# Changing a nanobody, round by round, against a Paenibacillus protein

The target is a DUF4303 domain-containing protein from Paenibacillus, or possibly one domain of it.

Target sequence: MKPTQEIEALTAEIADVARTSFRTLFENGERYYYCTLFTTGEGHAPSISAWSWEALEREAARQGEESGTPGSTIAELIKWSYADSPYCCFRDENFDDVKQLFMEVLPLRNLKLTNGIVNLIRG

Starting nanobody, numbered sequentially: QVQLVESGGGLVQAGGSLRLSCAASGSISSIISIGWYRQAPGKQRELVAVIRSFESPEYADSVEGRSTISSDNAKNTVYLQLSSLKPEDTAVYYCNANVLINGDWNNKKFYWGQGTQVTVSS

Co-folded model of the target and the binder:
Amino acid sequence: MKPTQEIEALTAEIADVARTSFRTLFENGERYYYCTLFTTGEGHAPSISAWSWEALEREAARQGEESGTPGSTIAELIKWSYADSPYCCFRDENFDDVKQLFMEVLPLRNLKLTNGIVNLIRG
Amino acid sequence: QVQLVESGGGLVQAGGSLRLSCAASGSISSIISIGWYRQAPGKQRELVAVIRSFESPEYADSVEGRSTISSDNAKNTVYLQLSSLKPEDTAVYYCNANVLINGDWNNKKFYWGQGTQVTVSS
């Protein structure tokens, strides 16, 4: 299989897994305003994150209580943050086969898949 | 377990500048974001700036254009540069980290430094 064909197959599998994962998440009846497919870079397979208004309210209240900052102020600051969401990496095990395929398709090639995101503190 | 140590506070004249430092240690790989909060006497604690992995930094309106948050990942240290300081910037500044507990995105906790005093005189 040509590398282009393998990348297209990988893309289709990622899309299918992401669709299934979001569909499952959306069954909780909450009103979603944000969803994303993201990667941490370095050739890692992607994960999903999402926000509902209900999850935002709960998380903003929790962070507000812990910080002493009004929850409404917190909500504006975390509203678009994939990492602050309690739904970050939802059903990440659904990507297990994709992770294996990802490693097989791109084992020794560097693809520039990142968008220049700043690393804060790394493990 | 994450430990945060702030430094760089002090007394400064209005219009001046300060750089605050927050050195992180412990379970650093579990940190999702590092931010600066401040609390003036008699007021609620407020967010000043936050830096998150893979996102642009965010700033409170009150310091936007006058502050820069940055990191030195080799030193596990986050900096807050404040300039054009005003007396209303007088506060205790706290570094905080939002940390995953046991790798669970539904279980995050704030860890706080002890704070550093910034006093801006007229």
């Amino acid at each position: 299989m040509k590398p282009t064909q393998e990348i297209e197959a990988l893309t289709a599998e990622i899309a299918d897994v992401a669709r299934t994962s979001f569909r499952t998440l959306f069954e909780n009846g909450e009103r979603y305003y944000y969803c994303t497919l993201f990667t941490t870079g370095e050739g890692h397979a992607p994960s999903i994150s999402a926000w509902s208004w209900e999850a935002l309210e709960r998380e903003a209240a929790r962070q507000g209580e812990e910080s002493g900052t009004p929850g409404s102020t917190i909500a504006e600051l975390i509203k678009w943050s994939y990492a602050d969401s309690p739904y970050c990496c939802f059903r990440d095990e659904n990507f297990d086969d994709v992770k294996q395929l990802f490693m097989e398709v791109l084992p020794l090639r560097n693809l520039k898949l990142t968008n220049g995101i700043v690393n804060l503190i790394r493990g | 377990q994450v430990q945060l140590v702030e430094s760089g506070g002090g007394l400064v004249q209005a219009g001046g500048s300060l750089r605050l430092s927050c050195a992180a240690s412990g379970s650093i790989s579990s940190i999702i974001s590092i931010g600066w909060y401040r609390q003036a006497p008699g007021k609620q604690r407020e967010l000043v700036a936050v830096i998150r992995s893979f996102e642009s930094p965010e700033y409170a309106d009150s310091v936007e254009g006058r502050s820069t948050i940055s990191s030195d990942n080799a030193k596990n240290t986050v900096y807050l540069q404040l300039s054009s300081l005003k007396p209303e910037d007088t506060a205790v500044y706290y570094c905080n980290a939002n940390v995953l507990i046991n790798g669970d995105w539904n279980n995050k906790k704030f860890y706080w430094g002890q704070g550093t005093q910034v006093t801006v005189s007229s």

None of these binders has been made or tested, so all structures and outcomes are predictions.

## Round 1

Q: The starting nanobody, our first reference, has no dependable pose and so no assignable contacts. What does S29->R + I31->K do in its CDR1?

A: Predicted binding is weaker. The pose remains uncertain, leaving no contacts to explain why.

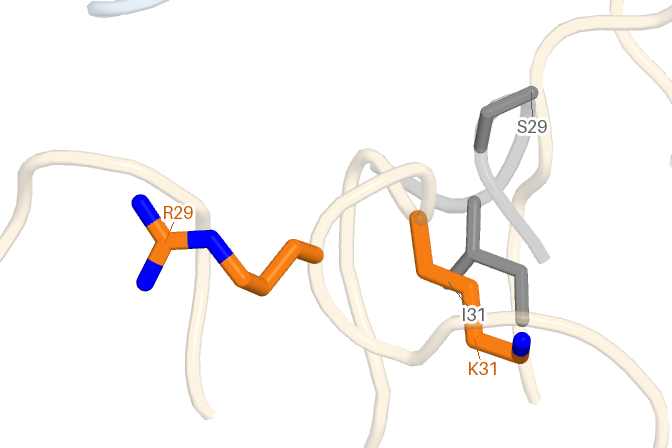
The binder's S29->R + I31->K, with old side chains gray, new ones orange, and no target residue (blue elsewhere) near enough to draw. Here and below, any dashes link polar atoms that lie close in one sampled model; a bond that most other predictions lack is treated as absent in the text.

## Round 2

Q: What about S53->M + K108->N, in the binder's CDR2 and CDR3?

A: The pair ranks lower. With still no reliable pose, the cause is unclear.

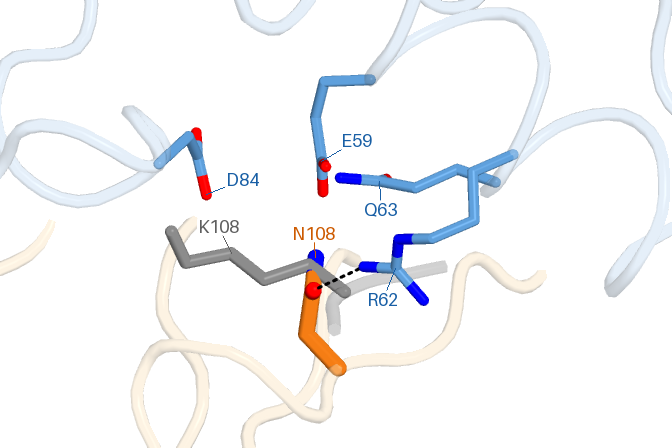
K108->N with target E59, R62, Q63 and D84.

## Round 3

Q: How does N98->D, adding negative charge to CDR3, fare?

A: It is a predicted loss, again without a trustworthy interface to interpret.

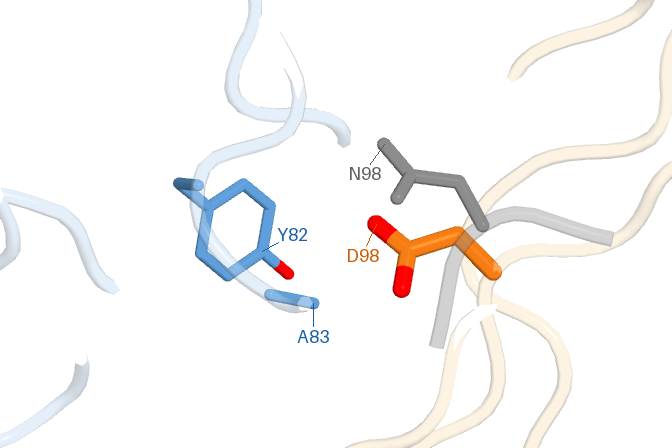
N98->D with target Y82 and A83.

## Round 4

Q: W105->Y swaps aromatic rings at another CDR3 position without known contacts. What follows?

A: It is predicted to stabilize the complex and becomes the reference. A credible pose emerges, with Y105 against target P86, C88 and C89. This largely nonpolar loop probably suits a flat ring.

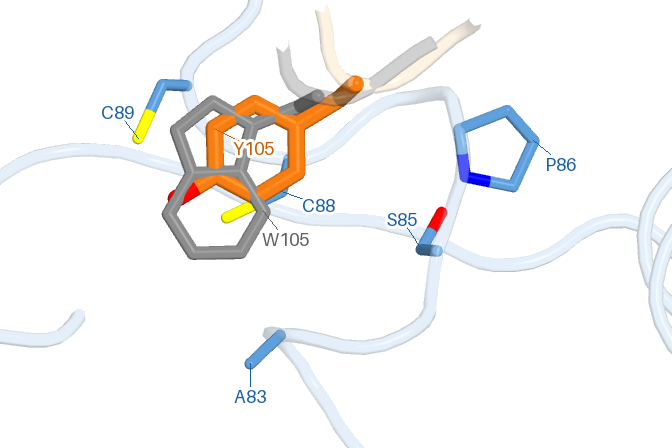
W105->Y with target A83, S85, P86, C88 and C89.

## Round 5

Q: In CDR2, E58 grazes target L77. Does E58->Q matter?

A: Predicted binding is about the same, so the reference stays. Q58 rests on L77 and hydrogen-bonds to its backbone, as an amide can, but the added contact brings no clear benefit.

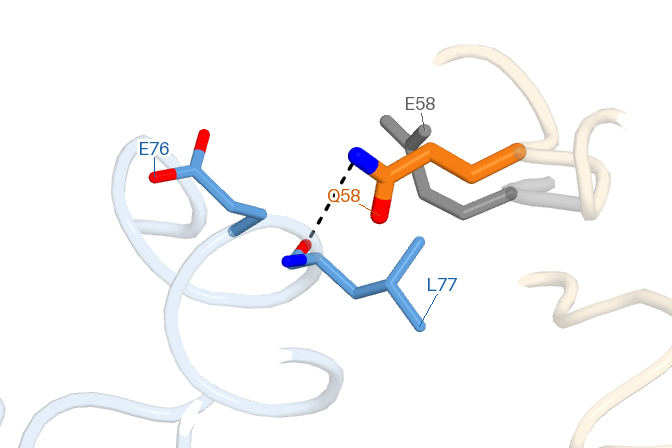
E58->Q with target E76 and L77.

## Round 6

Q: In CDR3, N98 hydrogen-bonds to target R62 and D84, while F110 lies along target Q63, E66 and S67, its backbone bonding to E66. What does N98->L + F110->S do?

A: The result is a large predicted loss, with no dependable pose. Leucine cannot make those side-chain hydrogen bonds and serine offers little packing surface, so either could be responsible.

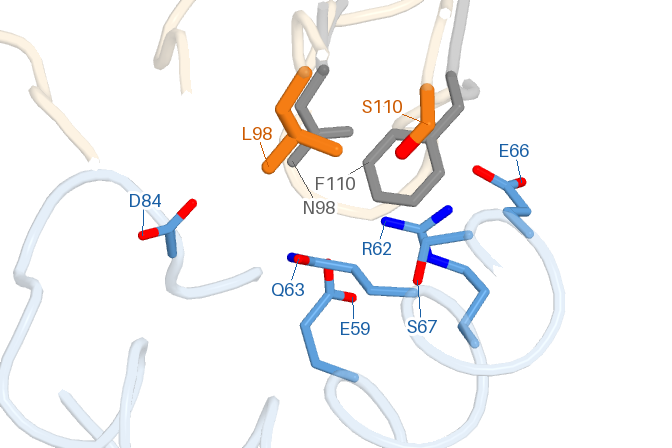
N98->L + F110->S with target E59, R62, Q63, E66, S67 and D84.

## Round 7

Q: N106, in CDR3, hydrogen-bonds to the backbone of target P86. How does N106->P compare?

A: It ranks far lower, and the pose becomes uncertain. Proline removes that bond, but the likelier problem is that its ring restricts the shape of CDR3.

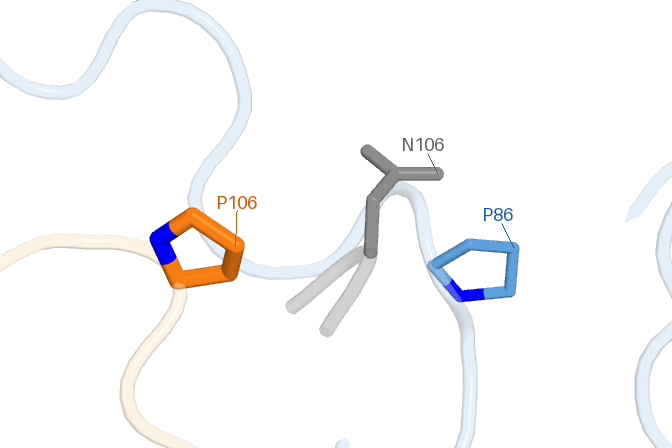
N106->P with target P86.

## Round 8

Q: E58 skims target L77, and Y105 covers target P86, C88 and C89. What comes of E58->Q + Y105->W?

A: The ranking hardly moves, and neither change is kept. Q58 again bonds to L77, while W105 meets target A83, C88 and C89. Binder N106 now packs against target P86, and binder K108 bonds to target S85's backbone. Either ring apparently fits here, so these contacts do not explain tyrosine's advantage in round 4.

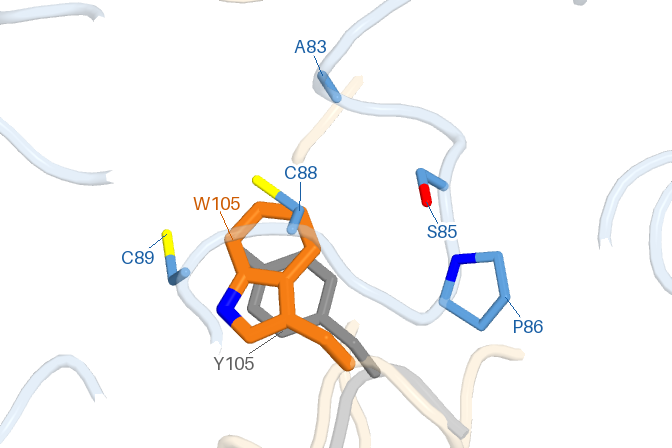
Y105->W with target A83, S85, P86, C88 and C89.

## Round 9

Q: With Y105 present, N98 hydrogen-bonds to target R62 and D84. What does N98->D do in this setting?

A: Predicted binding is stronger, making this the reference. D98 forms a salt bridge with R62, which seems to outweigh repulsion from nearby target E59 and D84. Binder N106 also gains packing on target P86. The same change lost in round 3, perhaps because no settled pose held it beside R62.

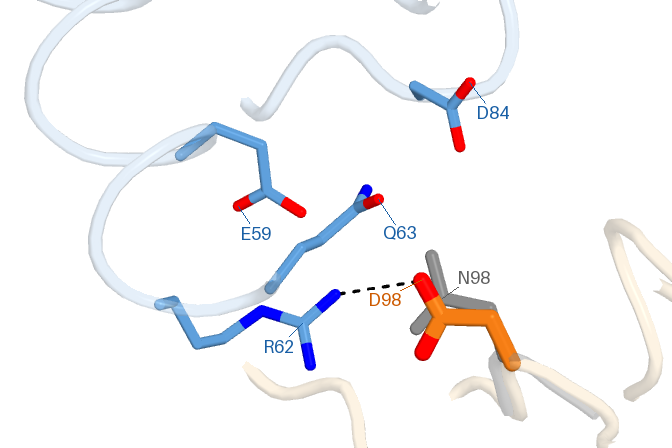
N98->D with target E59, R62, Q63 and D84.

## Round 10

Q: In CDR3, K108 salt-bridges target E59 and bonds to target D84's backbone. It also lies against the like-charged target R62, bonding to it through its own backbone. How does K108->Q fare?

A: It is predicted to destabilize the complex greatly, leaving no reliable pose. Glutamine cannot keep the salt bridge, and the lysine's charge may also have offset the acidic cluster around binder D98.

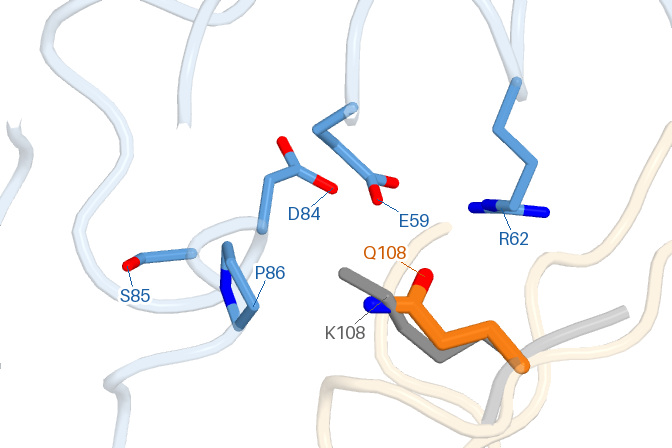
K108->Q with target E59, R62, D84, S85 and P86.

## Round 11

Q: In CDR3, K109 brushes target R62 and E66, and F110 covers target Q63, E66 and S67. What about K109->E + F110->Q?

A: Predicted binding is much weaker, and the pose is in doubt. E109 may repel E66, or the polar Q110 may pack poorly; the pair cannot separate these causes.

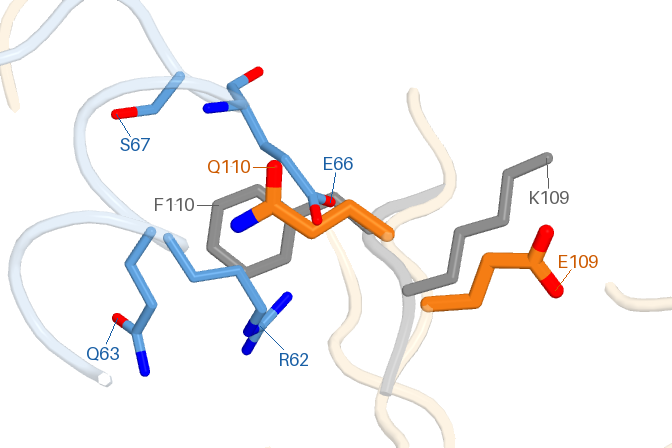
K109->E + F110->Q with target R62, Q63, E66 and S67.

## Round 12

Q: F54, in CDR2, sits against target T40, Y82 and I117, and Y105 against target P86, C88 and C89. What does F54->I + Y105->L bring?

A: It brings a large predicted loss and no convincing pose. Both positions stay hydrophobic, suggesting that ring shape or size matters at one or both.

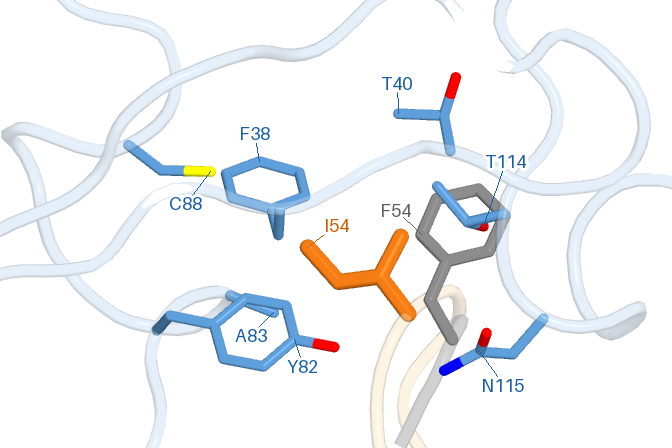
F54->I with nearby target residues, including T40, Y82, A83 and C88.

## Round 13

Q: E58 lightly touches target L77, while F110 packs along target Q63, E66 and S67. How does E58->Q + F110->M compare?

A: The pair ranks higher and becomes the reference. Q58 packs on L77 and bonds to its backbone. M110 keeps the contacts with Q63 and E66, including the backbone bond, but not S67. The pose shifts, and binder R52 loses its hydrogen bond to target S81. Flexible methionine may fit this helix better, since E58->Q made little difference earlier, but M110 is never tried alone.

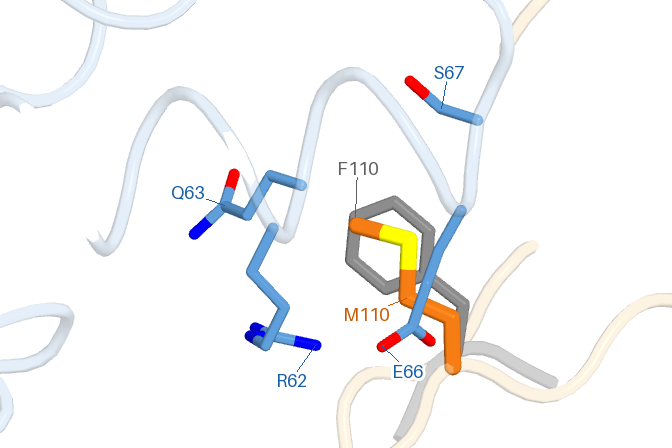
F110->M with target R62, Q63, E66 and S67.

## Round 14

Q: S53, in CDR2, just reaches target Y82 and A83, and N106 bonds to target P86's backbone. What does S53->M + N106->L do?

A: Predicted binding is essentially unchanged, and the reference stands. M53 adds only a glancing contact with target C88. L106 packs against P86, possibly making up for the lost bond.

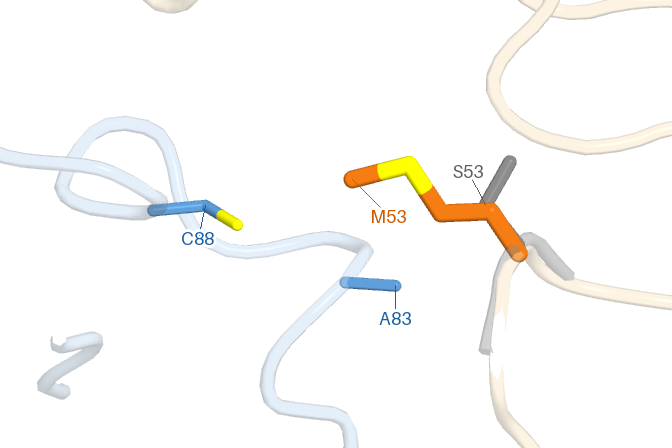
S53->M with target A83 and C88.

## Round 15

Q: S56, in CDR2, has no lasting target contact, while N106 bonds to target P86. What about S56->G + N106->L?

A: The pair ranks about level and is not kept. G56 makes no steady contact either, L106 again rests on P86, and binder I34 gains contact with target L120. The N106 bond looks dispensable, which supports a backbone explanation for round 7.

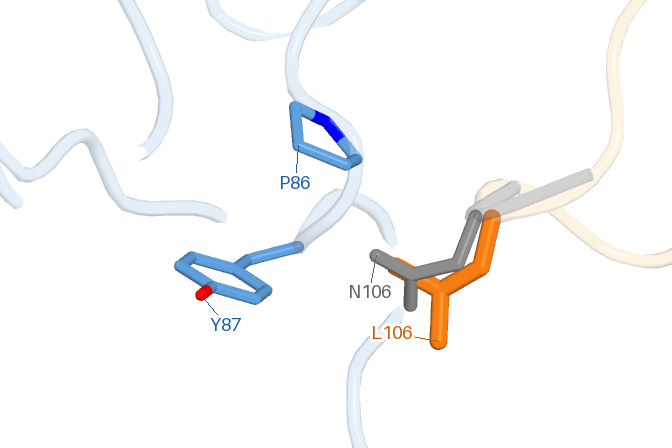
N106->L with target P86 and Y87.

## Round 16

Q: D104, in CDR3, has no consistent target contact. What does D104->T do?

A: Predicted binding is far weaker, with no dependable pose. Target contacts do not explain this; aspartate may help shape the loop carrying Y105.

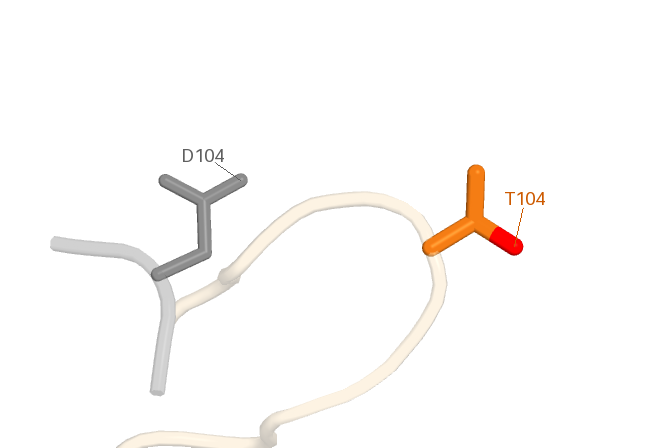
D104->T, with no target residue near enough to draw.

## What the predictions favor

The best design is that of round 13, carrying E58->Q + N98->D + Y105->W reversed (that is, W105->Y) + F110->M. It ranks far higher than the start, with a moderately confident predicted interface.

Final sequence: QVQLVESGGGLVQAGGSLRLSCAASGSISSIISIGWYRQAPGKQRELVAVIRSFESPQYADSVEGRSTISSDNAKNTVYLQLSSLKPEDTAVYYCNADVLINGDYNNKKMYWGQGTQVTVSS

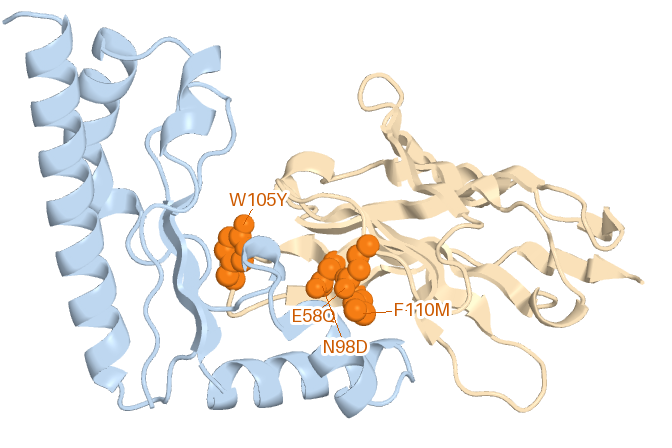
The final complex, with the target pale blue, the binder pale orange and changed side chains as orange spheres.

The predictions favor complementary charges in the binder's CDR3: D98 for target R62, and K108 for target E59. They favor an aromatic ring at binder 105 against the target loop around C88, and a sizeable nonpolar side chain at binder 110 along target Q63 and E66, with methionine in the best design.

In CDR2, that design keeps F54 on target T40 and Y82, and Q58 on target L77. Binder R52 salt-bridges target D84, and binder E55 bonds to target S81, Y82 and A83. Framework residues Y37, Q44, R45, L47 and W112 meet the target between S67 and L77. These framework residues, R52 and E55 are never varied.

Binder 106 appears to accept asparagine or leucine. The predictions argue against proline there, glutamine at 108 and threonine at 104. More tentatively, because these changes come only in pairs, they discourage leucine at 98, an acid at 109, polar residues at 110, and giving up the rings at 54 and 105.